Student: The target is an LprI family lysozyme inhibitor from Limnobacter.

Its sequence is: MLSNCDATQQSMYFCAWRDLLQAEQQLDTFVAKPENASASCRKSIERGLSQWRKKRDAHCKAQTLQEFGEGSMGPTADLMCRTQATQDKRVQMKAHASRLCVKH

The starting minibinder is: MSKIAEELVKALKEGDLEKVKKVFEEIKKLSDEELEKVFRELVEEIKKDPNLFVKLGKAAVEILGINASALETLGEDEERVKGIIYGILSLIRN

A model of the two together, with the target as the first chain:
Amino acid sequence: MLSNCDATQQSMYFCAWRDLLQAEQQLDTFVAKPENASASCRKSIERGLSQWRKKRDAHCKAQTLQEFGEGSMGPTADLMCRTQATQDKRVQMKAHASRLCVKH
Amino acid sequence: MSKIAEELVKALKEGDLEKVKKVFEEIKKLSDEELEKVFRELVEEIKKDPNLFVKLGKAAVEILGINASALETLGEDEERVKGIIYGILSLIRN
Repeated sequence: MLSNCDATQQSMYFCAWRDLLQAEQQLDTFVAKPENASASCRKSIERGLSQWRKKRDAHCKAQTLQEFGEGSMGPTADLMCRTQATQDKRVQMKAHASRLCVKH
Repeated sequence: MSKIAEELVKALKEGDLEKVKKVFEEIKKLSDEELEKVFRELVEEIKKDPNLFVKLGKAAVEILGINASALETLGEDEERVKGIIYGILSLIRN
């Protein structure tokens, strides 16, 4: 177990996976709660999130490729980019939770 | 192989999500050293039987609520597979 995420490139990469999966779990948990998304809107929200994830992944891949090329830091930076974008998405959706079903 | 790793592999092979869930609860109690041992043992078992990785991913989706697209690694390199396994085990501890 890596108690120091900055110890090596491998520890940074493994910790970045942990952080992304945590951010993904937090987003899905938020959307799953009835107070944040009604059952009738859940399919539409999930389709929107699926499309948004494709855009997120394409953006993060392009940005990290531009910054790091095919260097060894690229994969970790990509995961960090996806993590930040996913955290920002949850904050954005939380701020507009009462209107999640209005714009479909 | 450690008891926890044996139980996890057996539960995954059987497709028994209730047993996998129980093993996840045991994993929450492990020290960092014990978790690292389970990580290494699971990596070696998955090298022998790659279908275990698919089953682990499905269990993580069902039990931990992780979006399945984050785990898409079929045919990917060994380091990415290791990273995902590490991420899942670490998230269980959360």

All structures and outcomes here are computed predictions, and none comes from an assay.

What happens with I to T at position 66 of the binder?

Tutor: That is expected to help, and this mutant becomes the current lead. In a binder loop, I66 rests against the target's L21. Threonine is also branched but adds a hydroxyl, and it hydrogen bonds to that leucine's backbone, which may explain the gain. Next door, binder N67 picks up contact with target E24 and loses a backbone hydrogen bond to target D28.

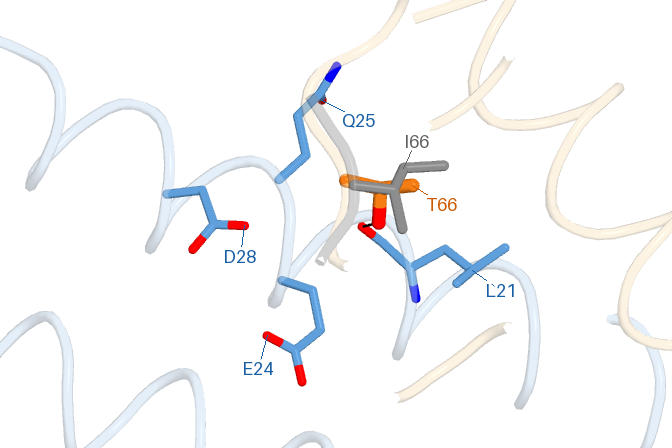
I to T at position 66 near target L21, E24, Q25 and D28, with the old side chain gray, the new one orange and target residues blue. The close-ups each come from a single predicted structure, whose polar contacts are dashed; some don't hold up in repeat predictions, and the text doesn't count them.

Student: How about A to G at position 70?

Tutor: It is predicted to bind far worse. Loop residue A70 only grazes target W17 and L21, and glycine loses even that, although binder T66 gains contact with target Q25. Glycine's flexibility may unsettle the loop.

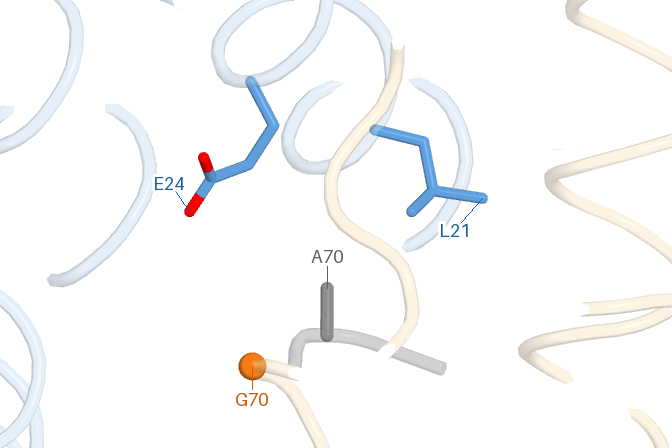
A to G at position 70, beside target L21 and E24.

Student: And A to G at position 70 together with K to R at position 82 and L to M at position 91?

Tutor: Predicted binding is again much worse, and the binder has no reliable placement. In the current lead, K82 lies against target F14, and L91 against target L21, Q22 and Q25, both from the binder's fifth helix. The glycine is damaging alone, so the other two mutations cannot be judged.

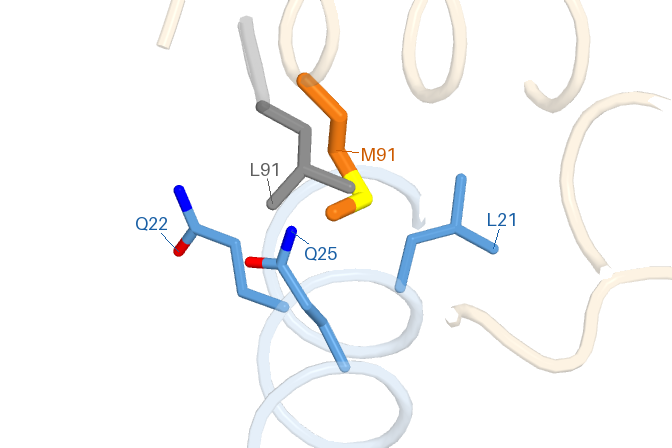
L to M at position 91, with target L21, Q22 and Q25.

Student: What does L to K at position 74 do?

Tutor: This mutant is predicted to bind better and takes over as the current lead, keeping T66. Neither residue at this loop position makes lasting contact with the target, so contacts don't explain the gain. Lysine may simply suit the surrounding water better.

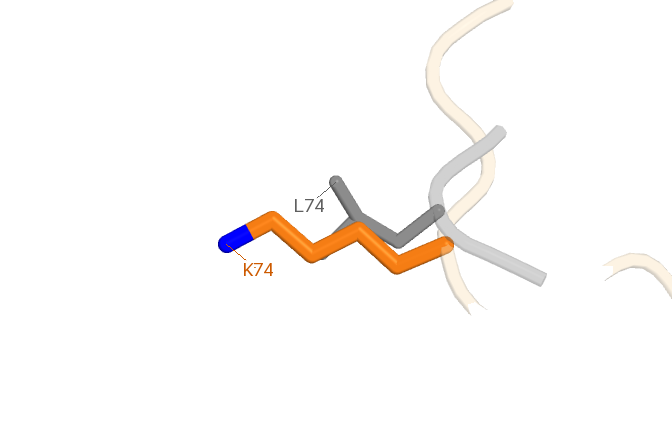
L to K at position 74, with no target residue close enough to draw.

Student: What about L to M at position 64?

Tutor: It is expected to hurt badly. This residue in the binder's fourth helix keeps its backbone hydrogen bond to target Q25, but contacts fail elsewhere. Binder L35 leaves target M1, and binder T66 and E79 lose their hydrogen bonds to target L21 and Q10. In this setting, the longer, unbranched side chain seems to disturb how the binder sits.

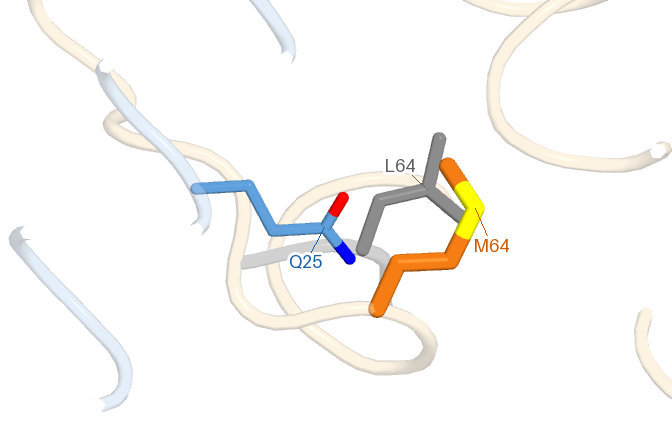
L to M at position 64, next to target Q25.

Student: And R to E at position 80?

Tutor: Little change is expected, so the current lead stays. Both residues lie against target W17 from the fifth helix. Since the charge is reversed, the contact probably relies on the carbon stretch they share.

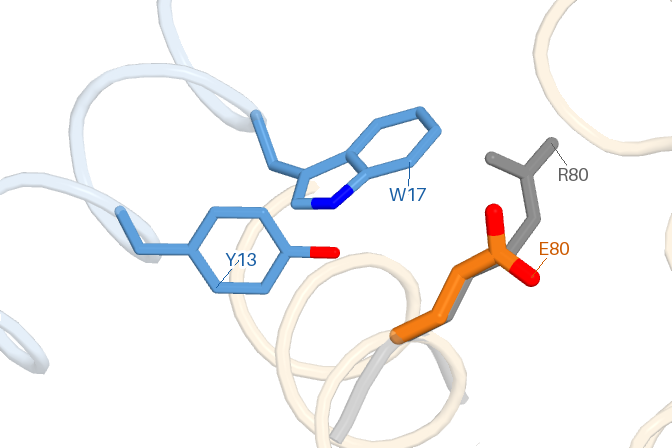
R to E at position 80, with target Y13 and W17.

Student: How does G to T at position 87 fare?

Tutor: Far worse binding is predicted. G87, in the fifth helix, brushes target W17, R18 and L21. With threonine those contacts disappear and the binder sits differently, suggesting that there is no room for a branched side chain.

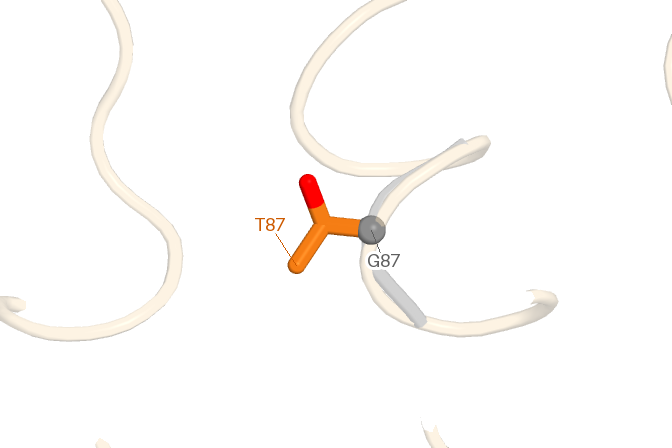
G to T at position 87, with the old binder overlaid on the new pose and no target residue in range.

Student: What if we combine E to P at position 62, L to S at position 71 and R to E at position 80?

Tutor: The combination is expected to hurt severely, and no dependable complex emerges. In the current lead, E62 in the fourth helix has no stable target contact, while loop residue L71 leans on target L21. E80 is tolerated alone, so suspicion falls on proline, serine or their combination, without singling one out.

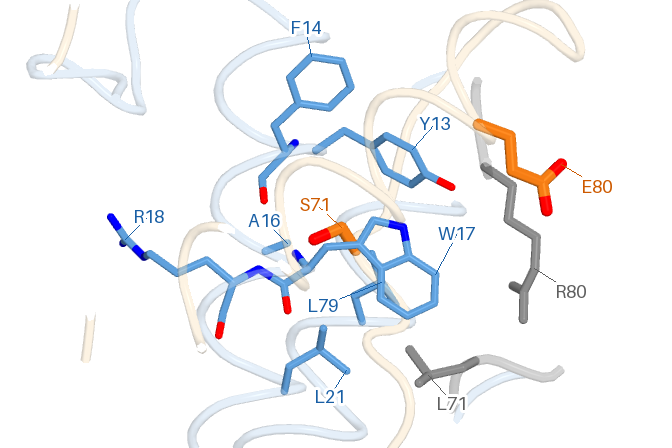
R to E at position 80 and L to S at position 71, overlaid on the earlier pose near target Y13, F14, W17, R18 and L21.

Student: What about L to S at position 91?

Tutor: That mutant is predicted to bind much worse, with its position on the target uncertain. Leucine covers target L21, Q22 and Q25, and small, polar serine probably cannot replace that greasy surface.

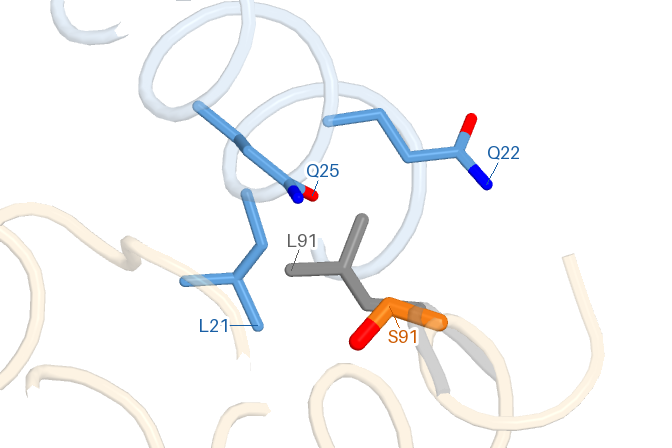
L to S at position 91, with target L21, Q22 and Q25.

Student: And I to G at position 84?

Tutor: It is expected to hurt. I84 presses against target W17 from the fifth helix, whereas glycine only skims W17 and L21. Binder A70 and L71 now meet that tryptophan, and binder S69 hydrogen bonds to target D57, but these apparently fail to make up for isoleucine's fit.

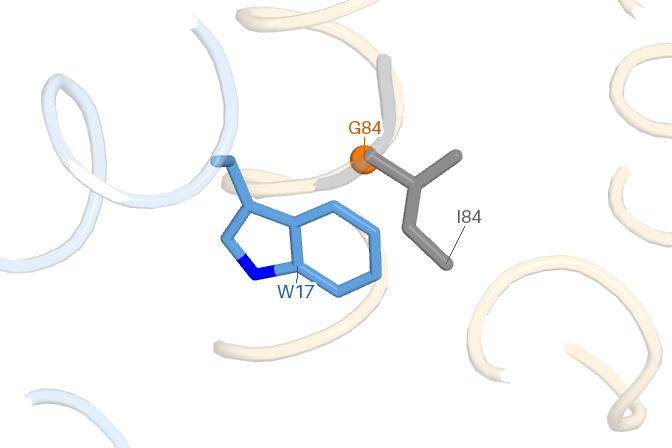
I to G at position 84, beside target W17.

Student: How about L to V at position 64?

Tutor: The prediction is far worse binding. The backbone hydrogen bond to target Q25 disappears and the binder adopts another orientation. Valine is shorter and less suited to helices, which may alter the local shape.

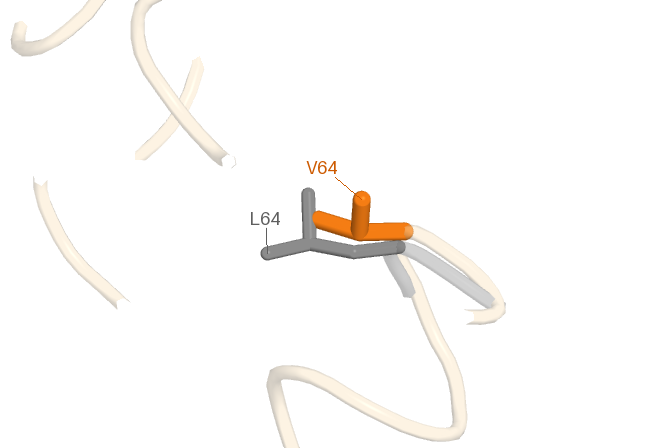
L to V at position 64, with the old binder overlaid on the new pose and no target residue in range.

Student: What does F to S at position 39 do?

Tutor: It should hurt greatly, by the predictions, leaving no convincing binding arrangement. From the binder's third helix, F39 nestles against target M1 and F14. Serine presumably leaves a hole in this hydrophobic cluster.

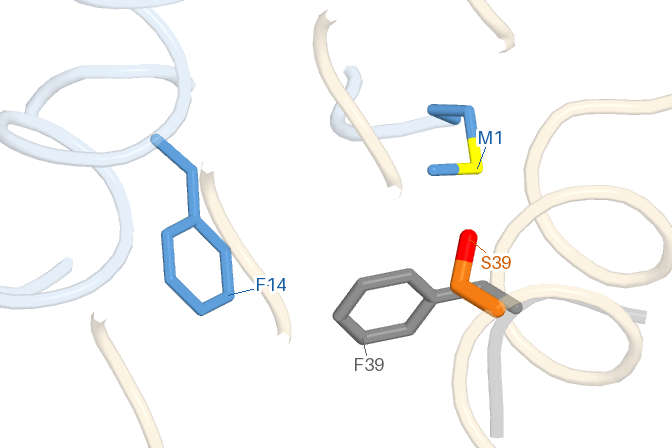
F to S at position 39, overlaid on the earlier pose with target M1 and F14.

Student: What about E to P at position 62, L to M at position 64 and R to E at position 80 together?

Tutor: This mutant is predicted to bind better and becomes the current lead, retaining T66 and K74. P62 stays clear of the target, and E80 remains on target W17. M64 now lies against target L21, while binder I63 takes over the backbone hydrogen bond to target Q25. Binder S69 gains contact with target W17 and a backbone hydrogen bond to target E24. Binder T66 and L71 let go of target L21, and binder N67 leaves target E24.

Proline may reshape the end of the fourth helix so that methionine, harmful alone, now fits. That is an inference, and the credit belongs to the combination.

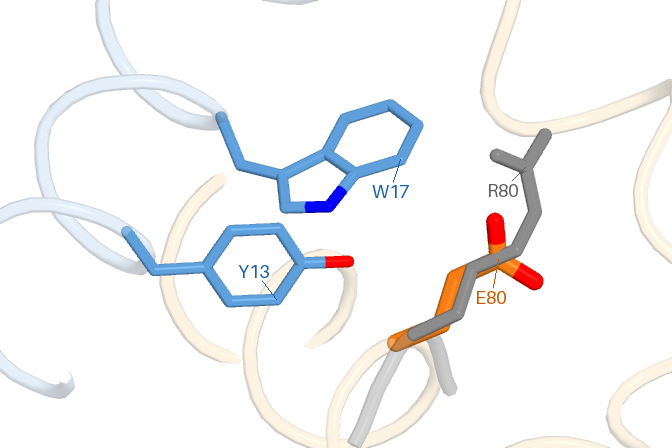
R to E at position 80, near target Y13 and W17.

Student: And F to L at position 39, E to D at position 80 and Y to F at position 86?

Tutor: Together they are expected to hurt considerably. L39 no longer reaches target M1 or F14. In the fifth helix, F86 still touches target L2, F14 and R18 and adds C15, but loses M1 and tyrosine's hydrogen bond to the L2 backbone. D80 keeps target W17 and hydrogen bonds to target Y13. Binder L35 also leaves M1, and contacts around the binder's 63 to 69 stretch reshuffle. A weaker hold on the target's N-terminus is a plausible cause, though no mutation is isolated.

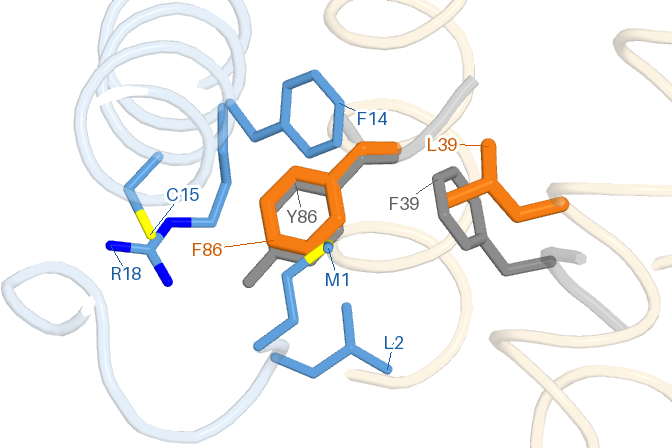
Y to F at position 86 and F to L at position 39, with target M1, L2, F14, C15 and R18.

Student: How does I to L at position 84 turn out?

Tutor: It is predicted to bind far worse, with no trustworthy placement. Leucine matches isoleucine in size but branches farther from the backbone, so the fit against target W17 seems to depend on shape.

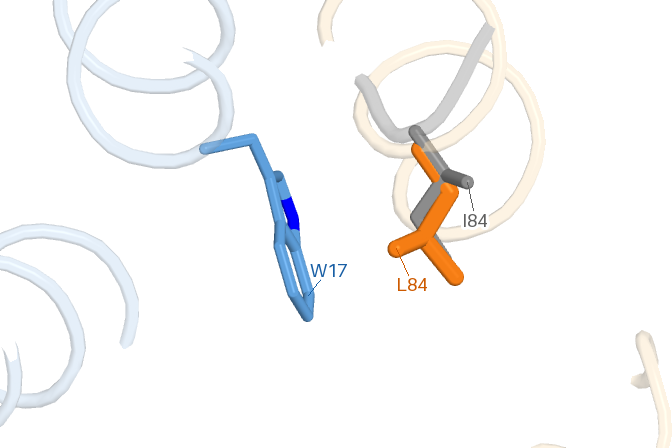
I to L at position 84, beside target W17.

Student: What about N to L at position 67, E to L at position 80 and Y to H at position 86?

Tutor: Much worse binding is expected, and the complex is too uncertain to read. In the current lead, loop residue N67 touches target R53 and hydrogen bonds to target D28, which leucine's side chain cannot do. E80 meets target W17, and histidine may fall short of Y86's reach to the target's L2 backbone. Any of these could contribute.

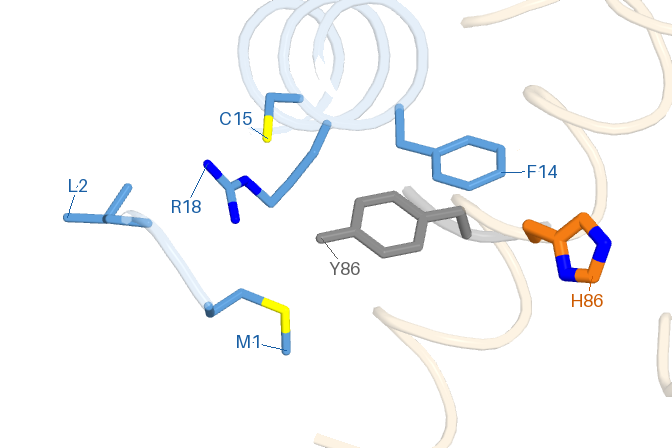
Y to H at position 86, with target M1, L2, F14, C15 and R18.

Student: And E to K at position 36, E to Q at position 79 and E to D at position 80?

Tutor: These are expected to hurt a great deal, and the binder finds no clear seat. Beforehand, E36 in the third helix grazes target M1, E79 hydrogen bonds to target Q10, and E80 rests on target W17. The mutant is less negative and has a shorter side chain at 80, but the cause is unresolved.

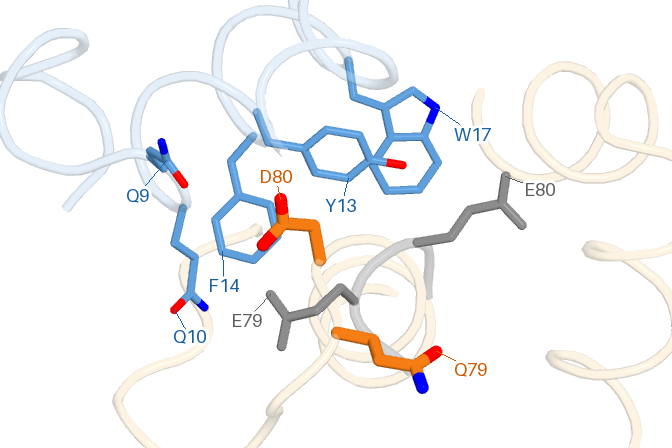
E to Q at position 79 and E to D at position 80, near target Q10, Y13, F14 and W17.

Student: What happens with G to Y at position 83?

Tutor: The predicted binding is far worse, without a credible docked structure. G83 lets the fifth helix pass close to target F14 and W17, where a bulky ring would probably collide.

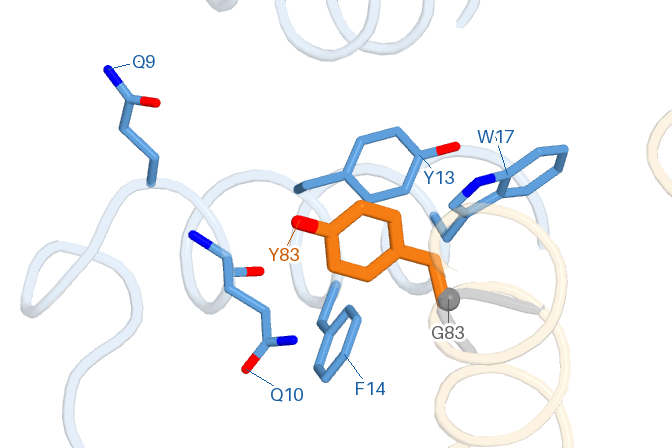
G to Y at position 83, overlaid on the earlier pose near target Q10, Y13, F14 and W17.

Student: Which design is best overall?

Tutor: The current lead, carrying P62, M64, T66, K74 and E80. It is predicted to bind far better than the start, with a confidently modelled interface.

Its sequence is: MSKIAEELVKALKEGDLEKVKKVFEEIKKLSDEELEKVFRELVEEIKKDPNLFVKLGKAAVPIMGTNASALETKGEDEEEVKGIIYGILSLIRN

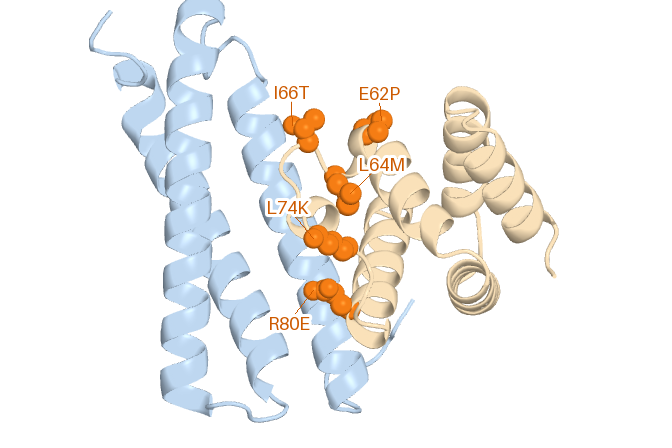
The final complex, with the target pale blue, the binder pale orange and side chains that differ from the start as orange spheres.

Student: What does this target want from a binder?

Tutor: The predictions favor close hydrophobic cover of target M1, F14, W17 and L21. On the binder, that means aromatic F39 and Y86 near the target's N-terminus, isoleucine at 84 against the tryptophan, and leucine at 91 against target L21. Glycines at 83 and 87 appear to let the helix approach closely. Position 80 accepts a long side chain of either charge.

Around this patch, the modelled hydrogen bonds join binder Y86, E79, I63, S69 and N67 to target L2, Q10, Q25, E24 and D28, respectively, though their separate value is untested. Threonine at 66 and lysine at 74 each help in the predictions, while methionine at 64 is favored only alongside P62 and E80.

The predictions argue against adding bulk at binder positions 83 or 87, shrinking 39, 64, 70, 84 or 91, and assuming that a similar side chain will fit at 64 or 84.